# Mutational analysis of a minibinder against an organic solvent tolerance-like protein

Target sequence: MKNLLIIFFVLFLSSLSSDDYKIDIHGKIVNSLKHKYSNNSYYSILKLDGTFTDNFSNYGNFNALVSLEIDNSELKQHFFSAELTYQDGSIFYGQGSRTSREFEQGIGKLLITSANKRLTELVGVKCVYAINFFRSTSFTLTKCKITNSQKEALSNISSNKE

Starting minibinder, 90 residues: SLEAELERMKRRELKKFARDLEAFVLRYMPVEALDALVEHAEKFAEIERRYGVGDNPDEENPDNRRFDRELREAILEFVRDLQETRRRLQ

The predicted pose of the binder on its target:
């Protein structure tokens, strides 16, 4: 609370709205494989499943496969491949990474690498995300700069009943 | 002032401030700030890795005092960069 007030005061006249694409993702580690190679070091593969909503009233399912390395309690490598399935069955796939020192929170990047239906307009979009874990549950906000054509595609998912 | 507030913070508070700033920028600032966010998040991570410190360091260790100073300076640089970004956007 105190930090948010200080940050808000310092940056108060910054824009408080975002007119680009935002995705809120709630995930859970549903499976993991871990190979410990020293006391506080391991390689791991995680499977995450969850849900998302966005700022165009879309919603759907999220899943990801993560590969990571912890070395001496520090996150050394983190890569993932993710799939978001929208309410009309449209899908995009993305890949990304983060360089935070901790596993439990950090800032990362996502590139949308393929998609179908109207979401093909999003291929090549670069996004930034912030992730936090509470136990095995993840909370991720992703933000992407998108064009007007991409906004139209995202808006028509909700209004397109085909 | 922000500098004075940061000088009073212990390591745990400085790290929390940096994380809160990252989250604020992502959630509330325009997409034009995202490049700065990524750059400075990477700088914070690099500082933390270089000094290999936890949340409750031995303050008599000179490396721990250097870490605190460098993190404060990086936070101030991030804020200045964000304020410059805001000025450009009008």
């Amino acid at each position: 609370m105190k930090n948010l007030l200080i940050i808000f005061f310092v940056l108060f006249l910054s824009s408080l709205s975002s007119d680009d694409y935002k995705i809120d993702i709630h995930g859970k580690i549903v499976n993991s494989l871990k190979h410990k190679y020293s006391n506080n070091s391991y390689y791991s593969i995680l499977k995450l499943d969850g849900t998302f909503t966005d700022n165009f009233s879309n919603y759907g399912n999220f899943n990801a496969l993560v590969s990571l390395e912890i070395d001496n309690s520090e996150l050394k490598q983190h890569f993932f491949s993710a799939e978001l399935t929208y309410q009309d069955g449209s899908i995009f796939y993305g890949q990304g990474s983060r360089t935070s020192r901790e596993f439990e929170q950090g800032i990362g990047k996502l590139l949308i690498t393929s998609a179908n239906k109207r979401l093909t307009e999003l291929v090549g979009v670069k996004c930034v995300y912030a992730i936090n874990f509470f136990r095995s549950t993840s909370f991720t906000l992703t933000k992407c700069k998108i064009t007007n054509s991409q906004k139209e595609a995202l808006s028509n998912i909700s209004s397109n009943k085909e | 002032s922000l500098e004075a507030e940061l000088e009073r913070m212990k390591r745990r508070e400085l790290k929390k401030f940096a994380r809160d700033l990252e989250a604020f920028v992502l959630r509330y600032m325009p997409v034009e700030a995202l490049d700065a966010l990524v750059e400075h998040a990477e700088k914070f991570a690099e500082i933390e890795r270089r000094y290999g410190v936890g949340d409750n360091p031995d303050e008599e260790n000179p490396d721990n005092r250097r870490f605190d100073r460098e993190l404060r300076e990086a936070i101030l640089e991030f804020v200045r960069d964000l304020q410059e970004t805001r000025r450009r956007l009008q």

The target was an organic solvent tolerance-like N-terminal domain-containing protein from Alphaproteobacteria, possibly represented here by a single domain. In the starting model, binder helices 2 and 3 lay across target strands bearing I107, V128, A130 and L141, with K109, K143 and K145 nearby. The binder also met the target's R101–E102 loop and hydrophobic N-terminal segment.

All structures and binding effects were computed, and experiments might give different results. Each trial was compared with the parent sequence, meaning the best design up to that point. All mutations were in the binder.

## Trial 1: R19I and E22I

R19I with E22I greatly reduced predicted binding. In helix 2 of the parent, R19 formed a salt bridge with target E102 and lay against Q105, while E22 rested on target I107. Isoleucine could not supply that salt bridge, but the variant had no reliable docked position, leaving the cause unresolved.

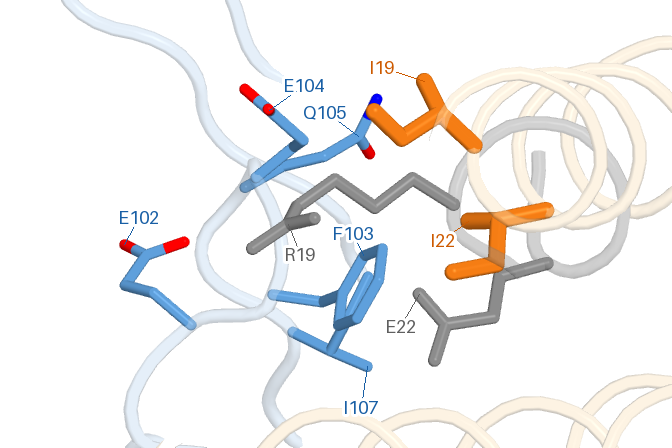
R19I and E22I near target E102, Q105 and I107, with old side chains in gray, new ones in orange and target residues in blue. Only one of the repeated predictions is pictured each time, with dashes for its possible hydrogen bonds; the description keeps to bonds found in a majority of the models.

## Trial 2: E5L and L37I

With E5L and L37I, the modelled interaction became weaker. In helix 1, E5 had paired with target K2 and touched I6, whereas L5 contacted target L4. In helix 3, residue 37 met target I107 before and after. Either the lost charge pair or isoleucine's different branching could have been responsible.

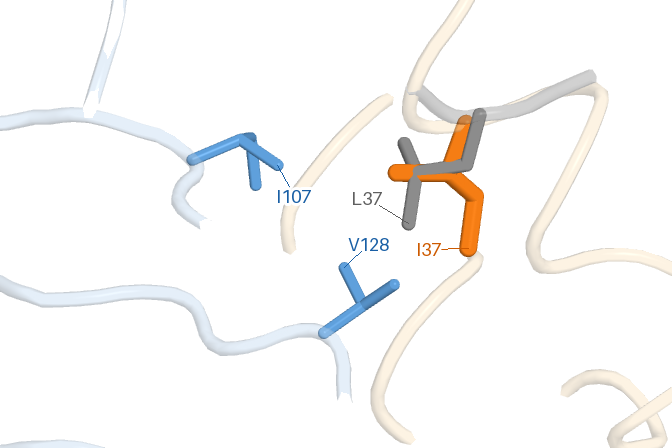
L37I beside target I107 and V128.

## Trial 3: A23F

A23F improved predicted binding. The helix 2 alanine had made no consistent contact, but phenylalanine reached target A130. The small target side chain probably left room for a ring to cover hydrophobic strand surface. A23F entered the parent sequence.

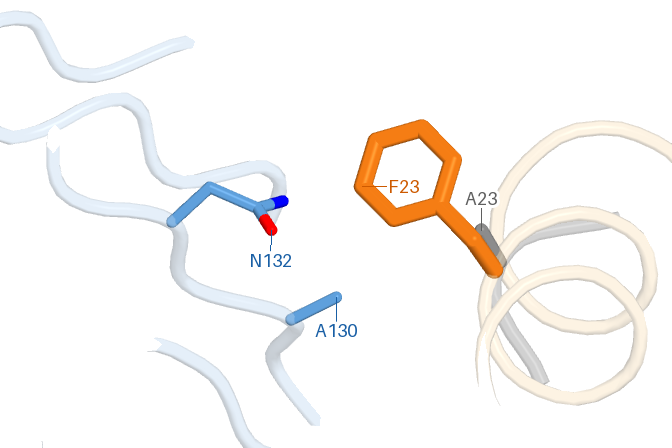
A23F beside target A130 and N132.

## Trial 4: E32R

E32R was predicted to be severely damaging. E32, early in helix 3, had formed a salt bridge with target K145, and the variant could not be placed confidently on the target. The charge reversal plausibly turned attraction into repulsion.

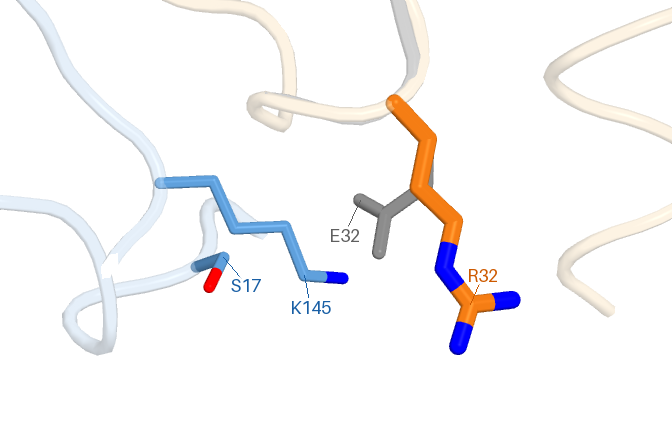
E32R near target S17 and K145.

## Trial 5: E5L

E5L alone left predicted binding essentially unchanged and was not retained. In this parent, E5 simply lay against target I6, as did its replacement. This tolerance pointed to L37I as the likelier cause of the loss in trial 2, although the parents differed.

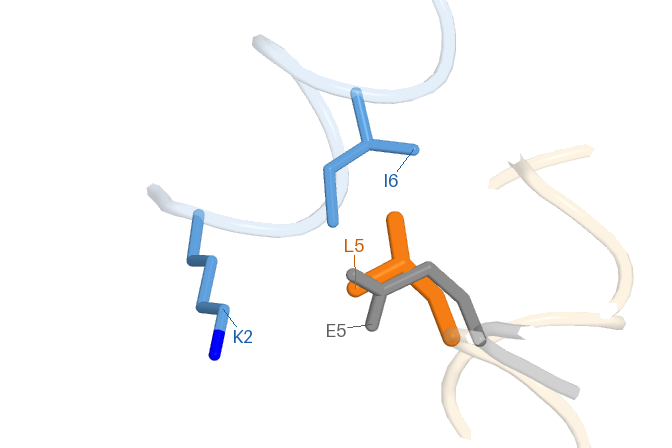
E5L near target K2 and I6.

## Trial 6: A45P and R86W

The variant carrying A45P and R86W was expected to be a much weaker binder. A45 had contacted target S100, and proline added T99. In helix 4, R86W gave up a hydrogen bond to the target F12 backbone, kept contact with L13 and reached L16. Binder L37 also lost target I107. Proline, which lacks an amide hydrogen, may have distorted helix 3, but its effect was not isolated.

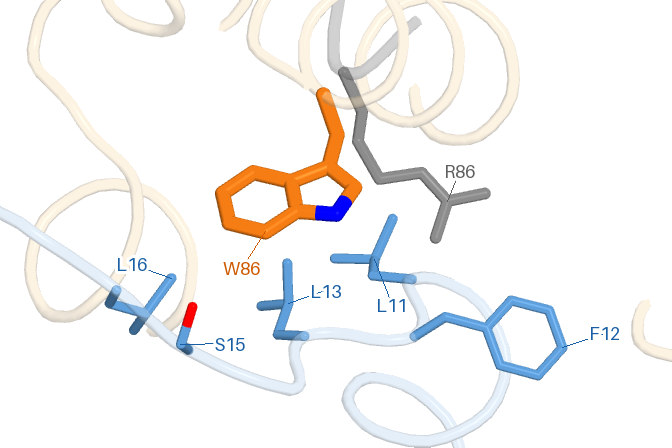
R86W near target F12, L13 and L16.

## Trial 7: V31A and D68N

Together, V31A and D68N were predicted to be advantageous. At the start of helix 3, V31 had pressed against target D20, K143 and K145. Alanine kept the K145 contact and formed a backbone hydrogen bond with D20, while binder K15 gained a salt bridge to target E102. Residue 68 in helix 4 had no stable target contact in either form. A smaller residue 31 may have fitted better among charged neighbors, though D68N could also have contributed. Both were carried forward.

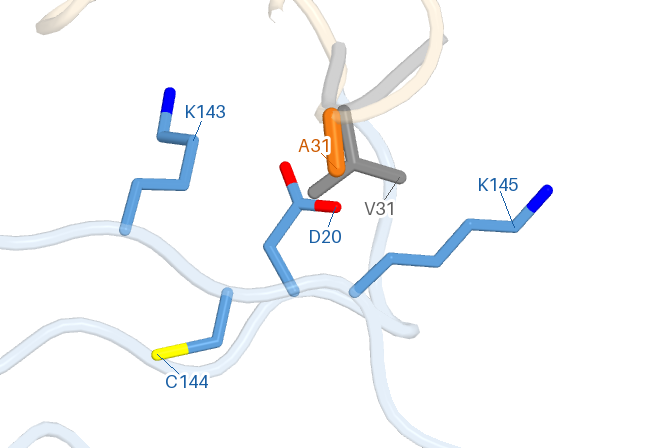
V31A among target D20, K143 and K145.

## Trial 8: K15A and L82Y

Predicted binding fell sharply with K15A and L82Y. K15A, in helix 2, removed both the salt bridge to target E102 and a like-charge approach to R101. In helix 4, tyrosine contacted target L11 as leucine had. Binder R27 gained a backbone hydrogen bond to target K143 and binder E48 a salt bridge to R101, but binder L37 lost target I107. The missing lysine or the bulkier tyrosine might have outweighed those gains.

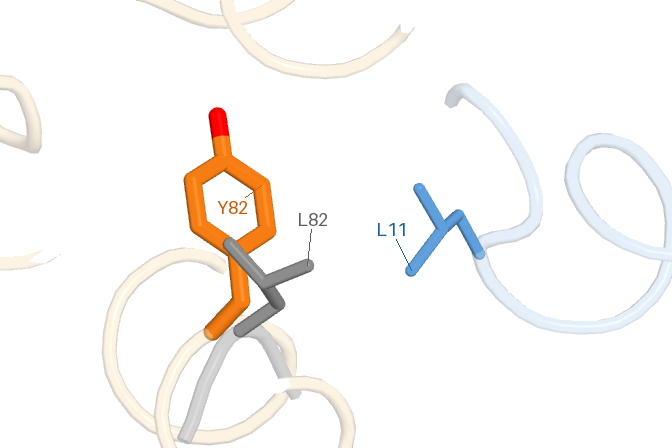
L82Y beside target L11.

## Trial 9: E42K and E48Q

E42K combined with E48Q weakened the modelled interaction. Both helix 3 glutamates had been peripheral, with E42 grazing target T99 and K109, and E48 grazing target R101. K42 kept only the faint T99 contact, and Q48 still brushed R101. Binder R27 gained a backbone hydrogen bond to target K143, and binder P30 reached target L16. The contacts explained little, although losing negative charge near basic target residues may have mattered.

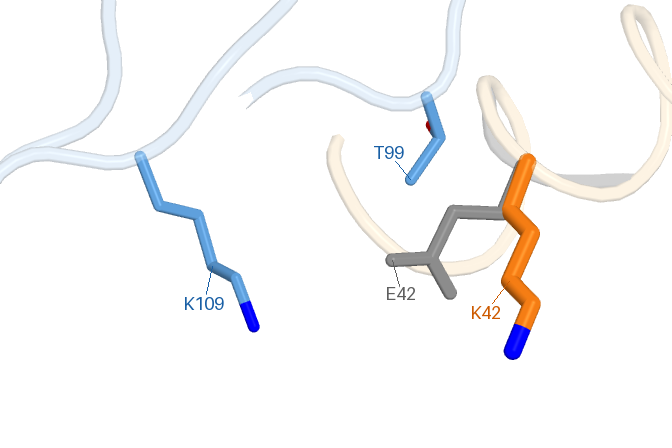
E42K near target T99 and K109.

## Trial 10: M29F and H40F

The modelled interaction grew stronger with M29F and H40F. In the loop between helices 2 and 3, F29 preserved methionine's backbone hydrogen bond to target K143 and added packing against target F8 and F12. Residue 40 in helix 3 made no lasting target contact before or after.

The binder also shifted. Its F23 reached target L141, its A45 and E48 formed hydrogen bonds with target R101, and its R49 left target L75, K76 and T99. The new aromatic cluster was a plausible source of the gain, but H40F was not tested separately. Both mutations joined the parent sequence.

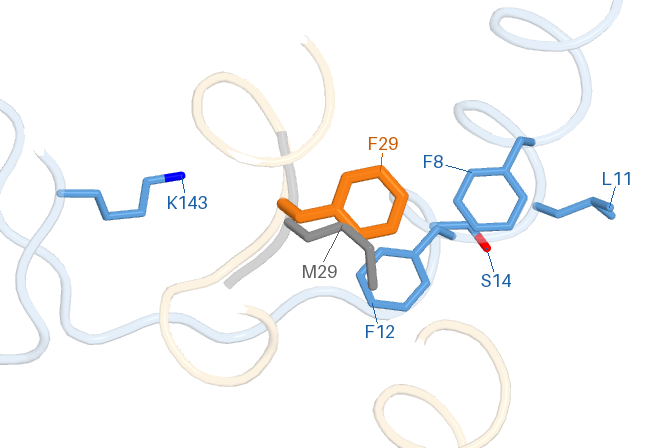
M29F near target F8, F12 and K143.

## Trial 11: R19M

R19M was predicted to be tolerated, with no clear gain, and was not adopted. Methionine lost the salt bridge but lay along target E102 and Q105. Binder F23 lost target L141, and binder E48 lost target R101. A long, flexible side chain apparently sufficed at position 19, so charge loss alone seemed unlikely to explain trial 1.

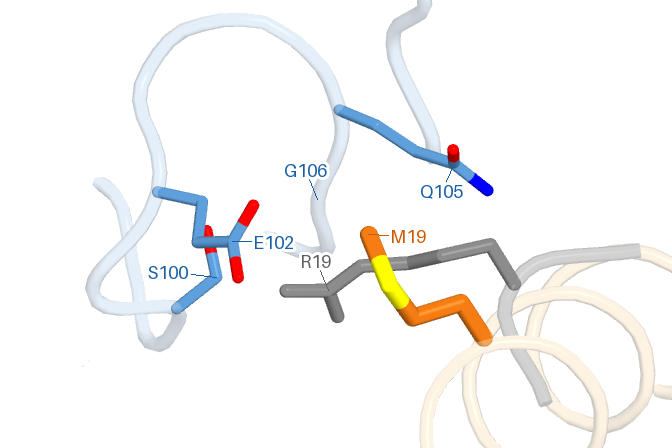
R19M beside target E102 and Q105.

## Trial 12: F29G

F29G reduced predicted binding drastically, and no dependable complex emerged. Glycine removed the ring that had contacted target F8 and F12. It may also have loosened the loop whose backbone bonded to target K143.

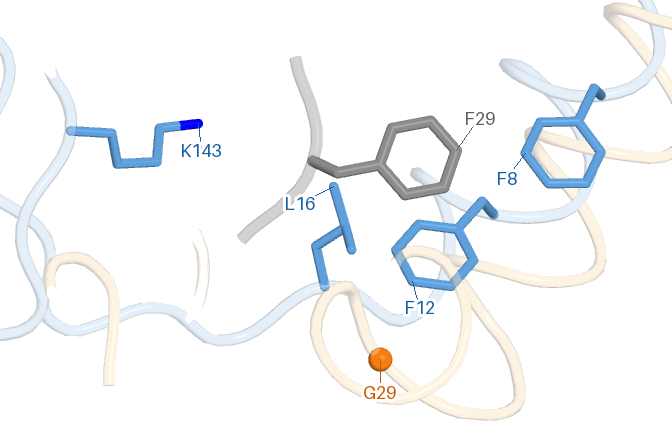
F29G overlaid on the parent's pose, near target F8, F12 and K143.

## Trial 13: E22I

On its own, E22I was expected to give a weaker binder. Glutamate had packed against target I107, whereas isoleucine only skimmed I107 and A130. Binder R19 gained a hydrogen bond to target Q105 and binder F23 reached target I131 and N132, but binder A45 and E48 lost their hydrogen bonds to target R101. Despite its hydrophobicity, the branched side chain seemed to fit less well, which may have contributed to trial 1.

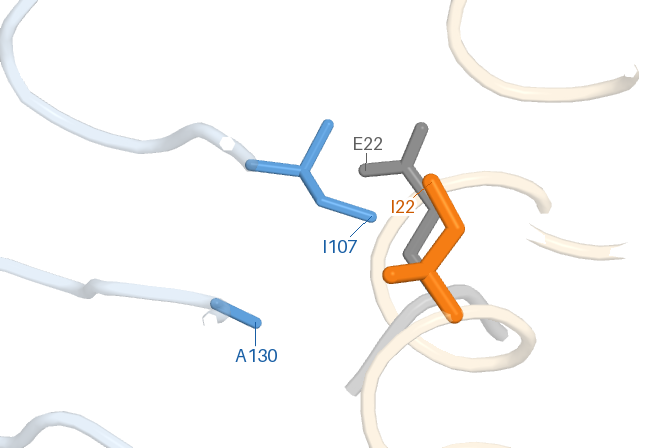
E22I near target I107 and A130.

## Trial 14: R86A

Predicted binding was about the same with R86A, and the parent was kept. Arginine had rested on target F12 and formed a hydrogen bond with S14, while alanine made only marginal contact with target L11, S14 and S15. The arginine appeared dispensable, suggesting that trial 6 reflected the proline or tryptophan's bulk.

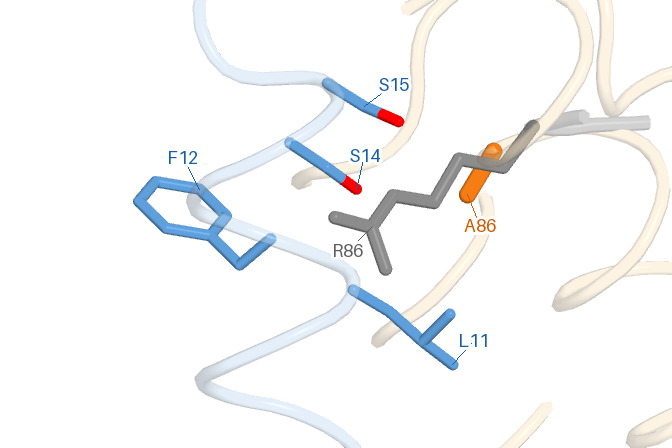
R86A near target L11, F12, S14 and S15.

## Trial 15: R49H and V53I

R49H with V53I left the modelled interaction largely unchanged. In helix 3, histidine kept contact with target R101, relieved the like-charge pairing and formed a hydrogen bond with target E74. In the following loop, V53I kept target E74 but traded R101 and E102 for S73. Binder A45 and E48 lost their hydrogen bonds to target R101, so gains and losses may have cancelled. Neither mutation was kept.

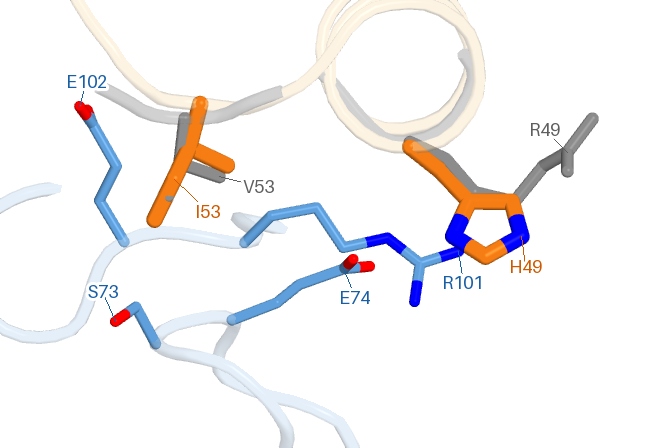
R49H and V53I near target S73, E74, R101 and E102.

## Trial 16: E22K and E32K

The double charge reversal E22K and E32K was predicted to be highly damaging. K22 still lay against target I107, but K32 lost the salt bridge to target K145 and found no steady partner. Binder F23 moved from target L141 to N132, and binder R19 and A45 lost their bonds to target E102 and R101, respectively. The result echoed E32R, although E22K may have shared responsibility.

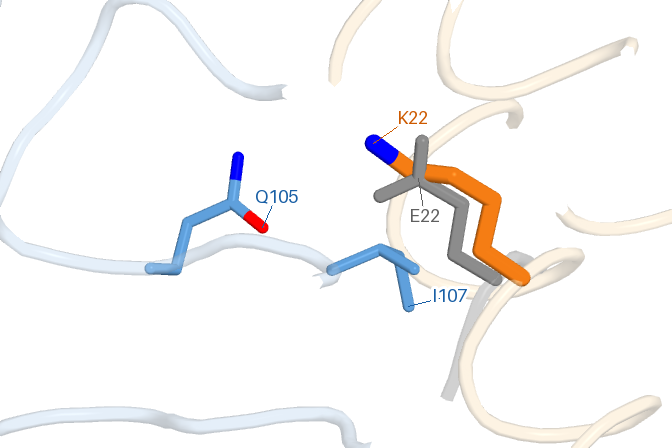
E22K beside target Q105 and I107.

## Trial 17: F23H and R49Q

F23H paired with R49Q made the modelled interaction far weaker, leaving the binding position uncertain. F23 had covered target A130 and L141, while R49 had lain against the like-charged target R101. Because position 49 had accepted histidine in trial 15, a polar ring on the hydrophobic patch was the likelier cause, though this was not isolated.

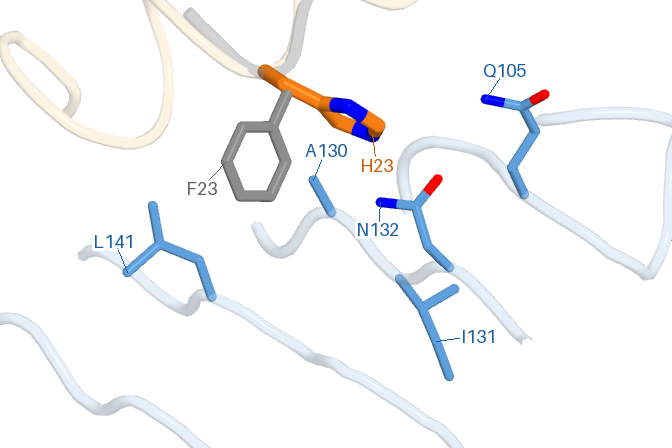
F23H overlaid on the parent's pose, near target A130, N132 and L141.

## Trial 18: E13Q and L34N

E13Q and L34N were predicted to be tolerated, without improving on the parent. Residue 13 in helix 2 had no regular target contact in either form. In helix 3, L34 had packed against target V128 and K143. Asparagine retained V128 and formed a hydrogen bond with the K143 backbone, perhaps compensating for reduced hydrophobic contact. Binder E48 lost its hydrogen bond to target R101.

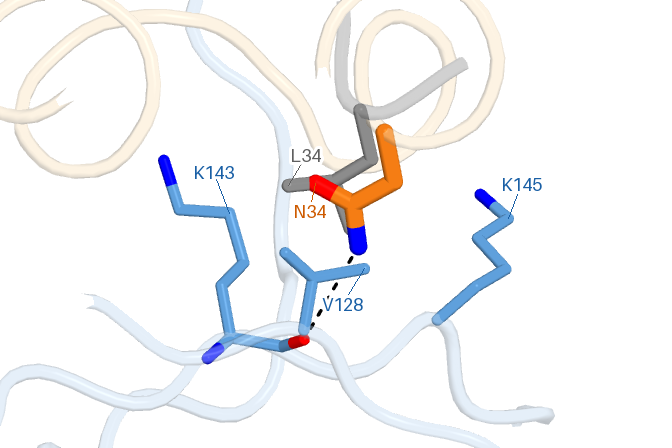
L34N near target V128, K143 and K145.

## Final design

The best design came from trial 10 and carried A23F, M29F, V31A, H40F and D68N. Its interface was modelled with confidence, and its predicted binding was much stronger than that of the starting design.

Final sequence: SLEAELERMKRRELKKFARDLEFFVLRYFPAEALDALVEFAEKFAEIERRYGVGDNPDEENPDNRRFNRELREAILEFVRDLQETRRRLQ

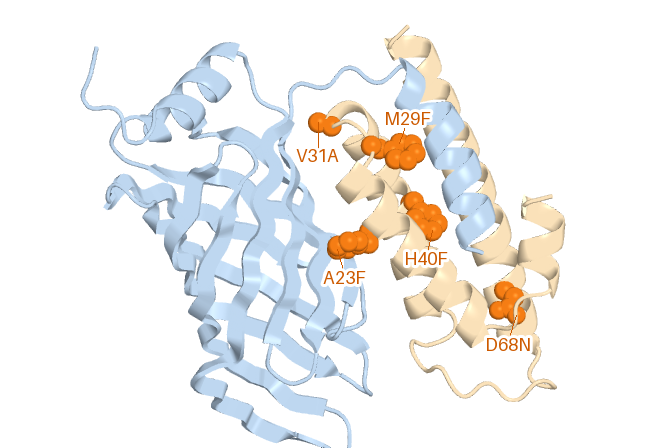
The final complex, with the target in pale blue, the binder in pale orange and side chains that differ from the start as orange spheres.

## What the predictions favored

The predictions favored hydrophobic coverage of the target strands. Binder F23 covered target A130 and L141, beside binder L26, which spanned target V128, Y129, A130 and L141 but was never varied. At target I107, the models preferred binder E22, and probably L37, to isoleucine. An aromatic residue at binder position 29 suited target F8 and F12 while keeping the backbone bond to K143.

Among the polar contacts, an acidic residue at binder position 32, facing target K145, had the clearest support. Paired mutations gave weaker evidence for a small residue at binder position 31, lysine at 15 near target E102, and glutamates at 42 and 48 near target K109 and R101. Binder positions 5, 13, 19, 34, 49, 53 and 86 each accepted a substitution without predicted benefit.

The clearest changes to avoid in the binder were positive charge at 32, glycine at 29 and isoleucine at 22. Histidine at 23, proline at 45 and bulky aromatics at 82 or 86 were also suspect, although each was tested only alongside another mutation.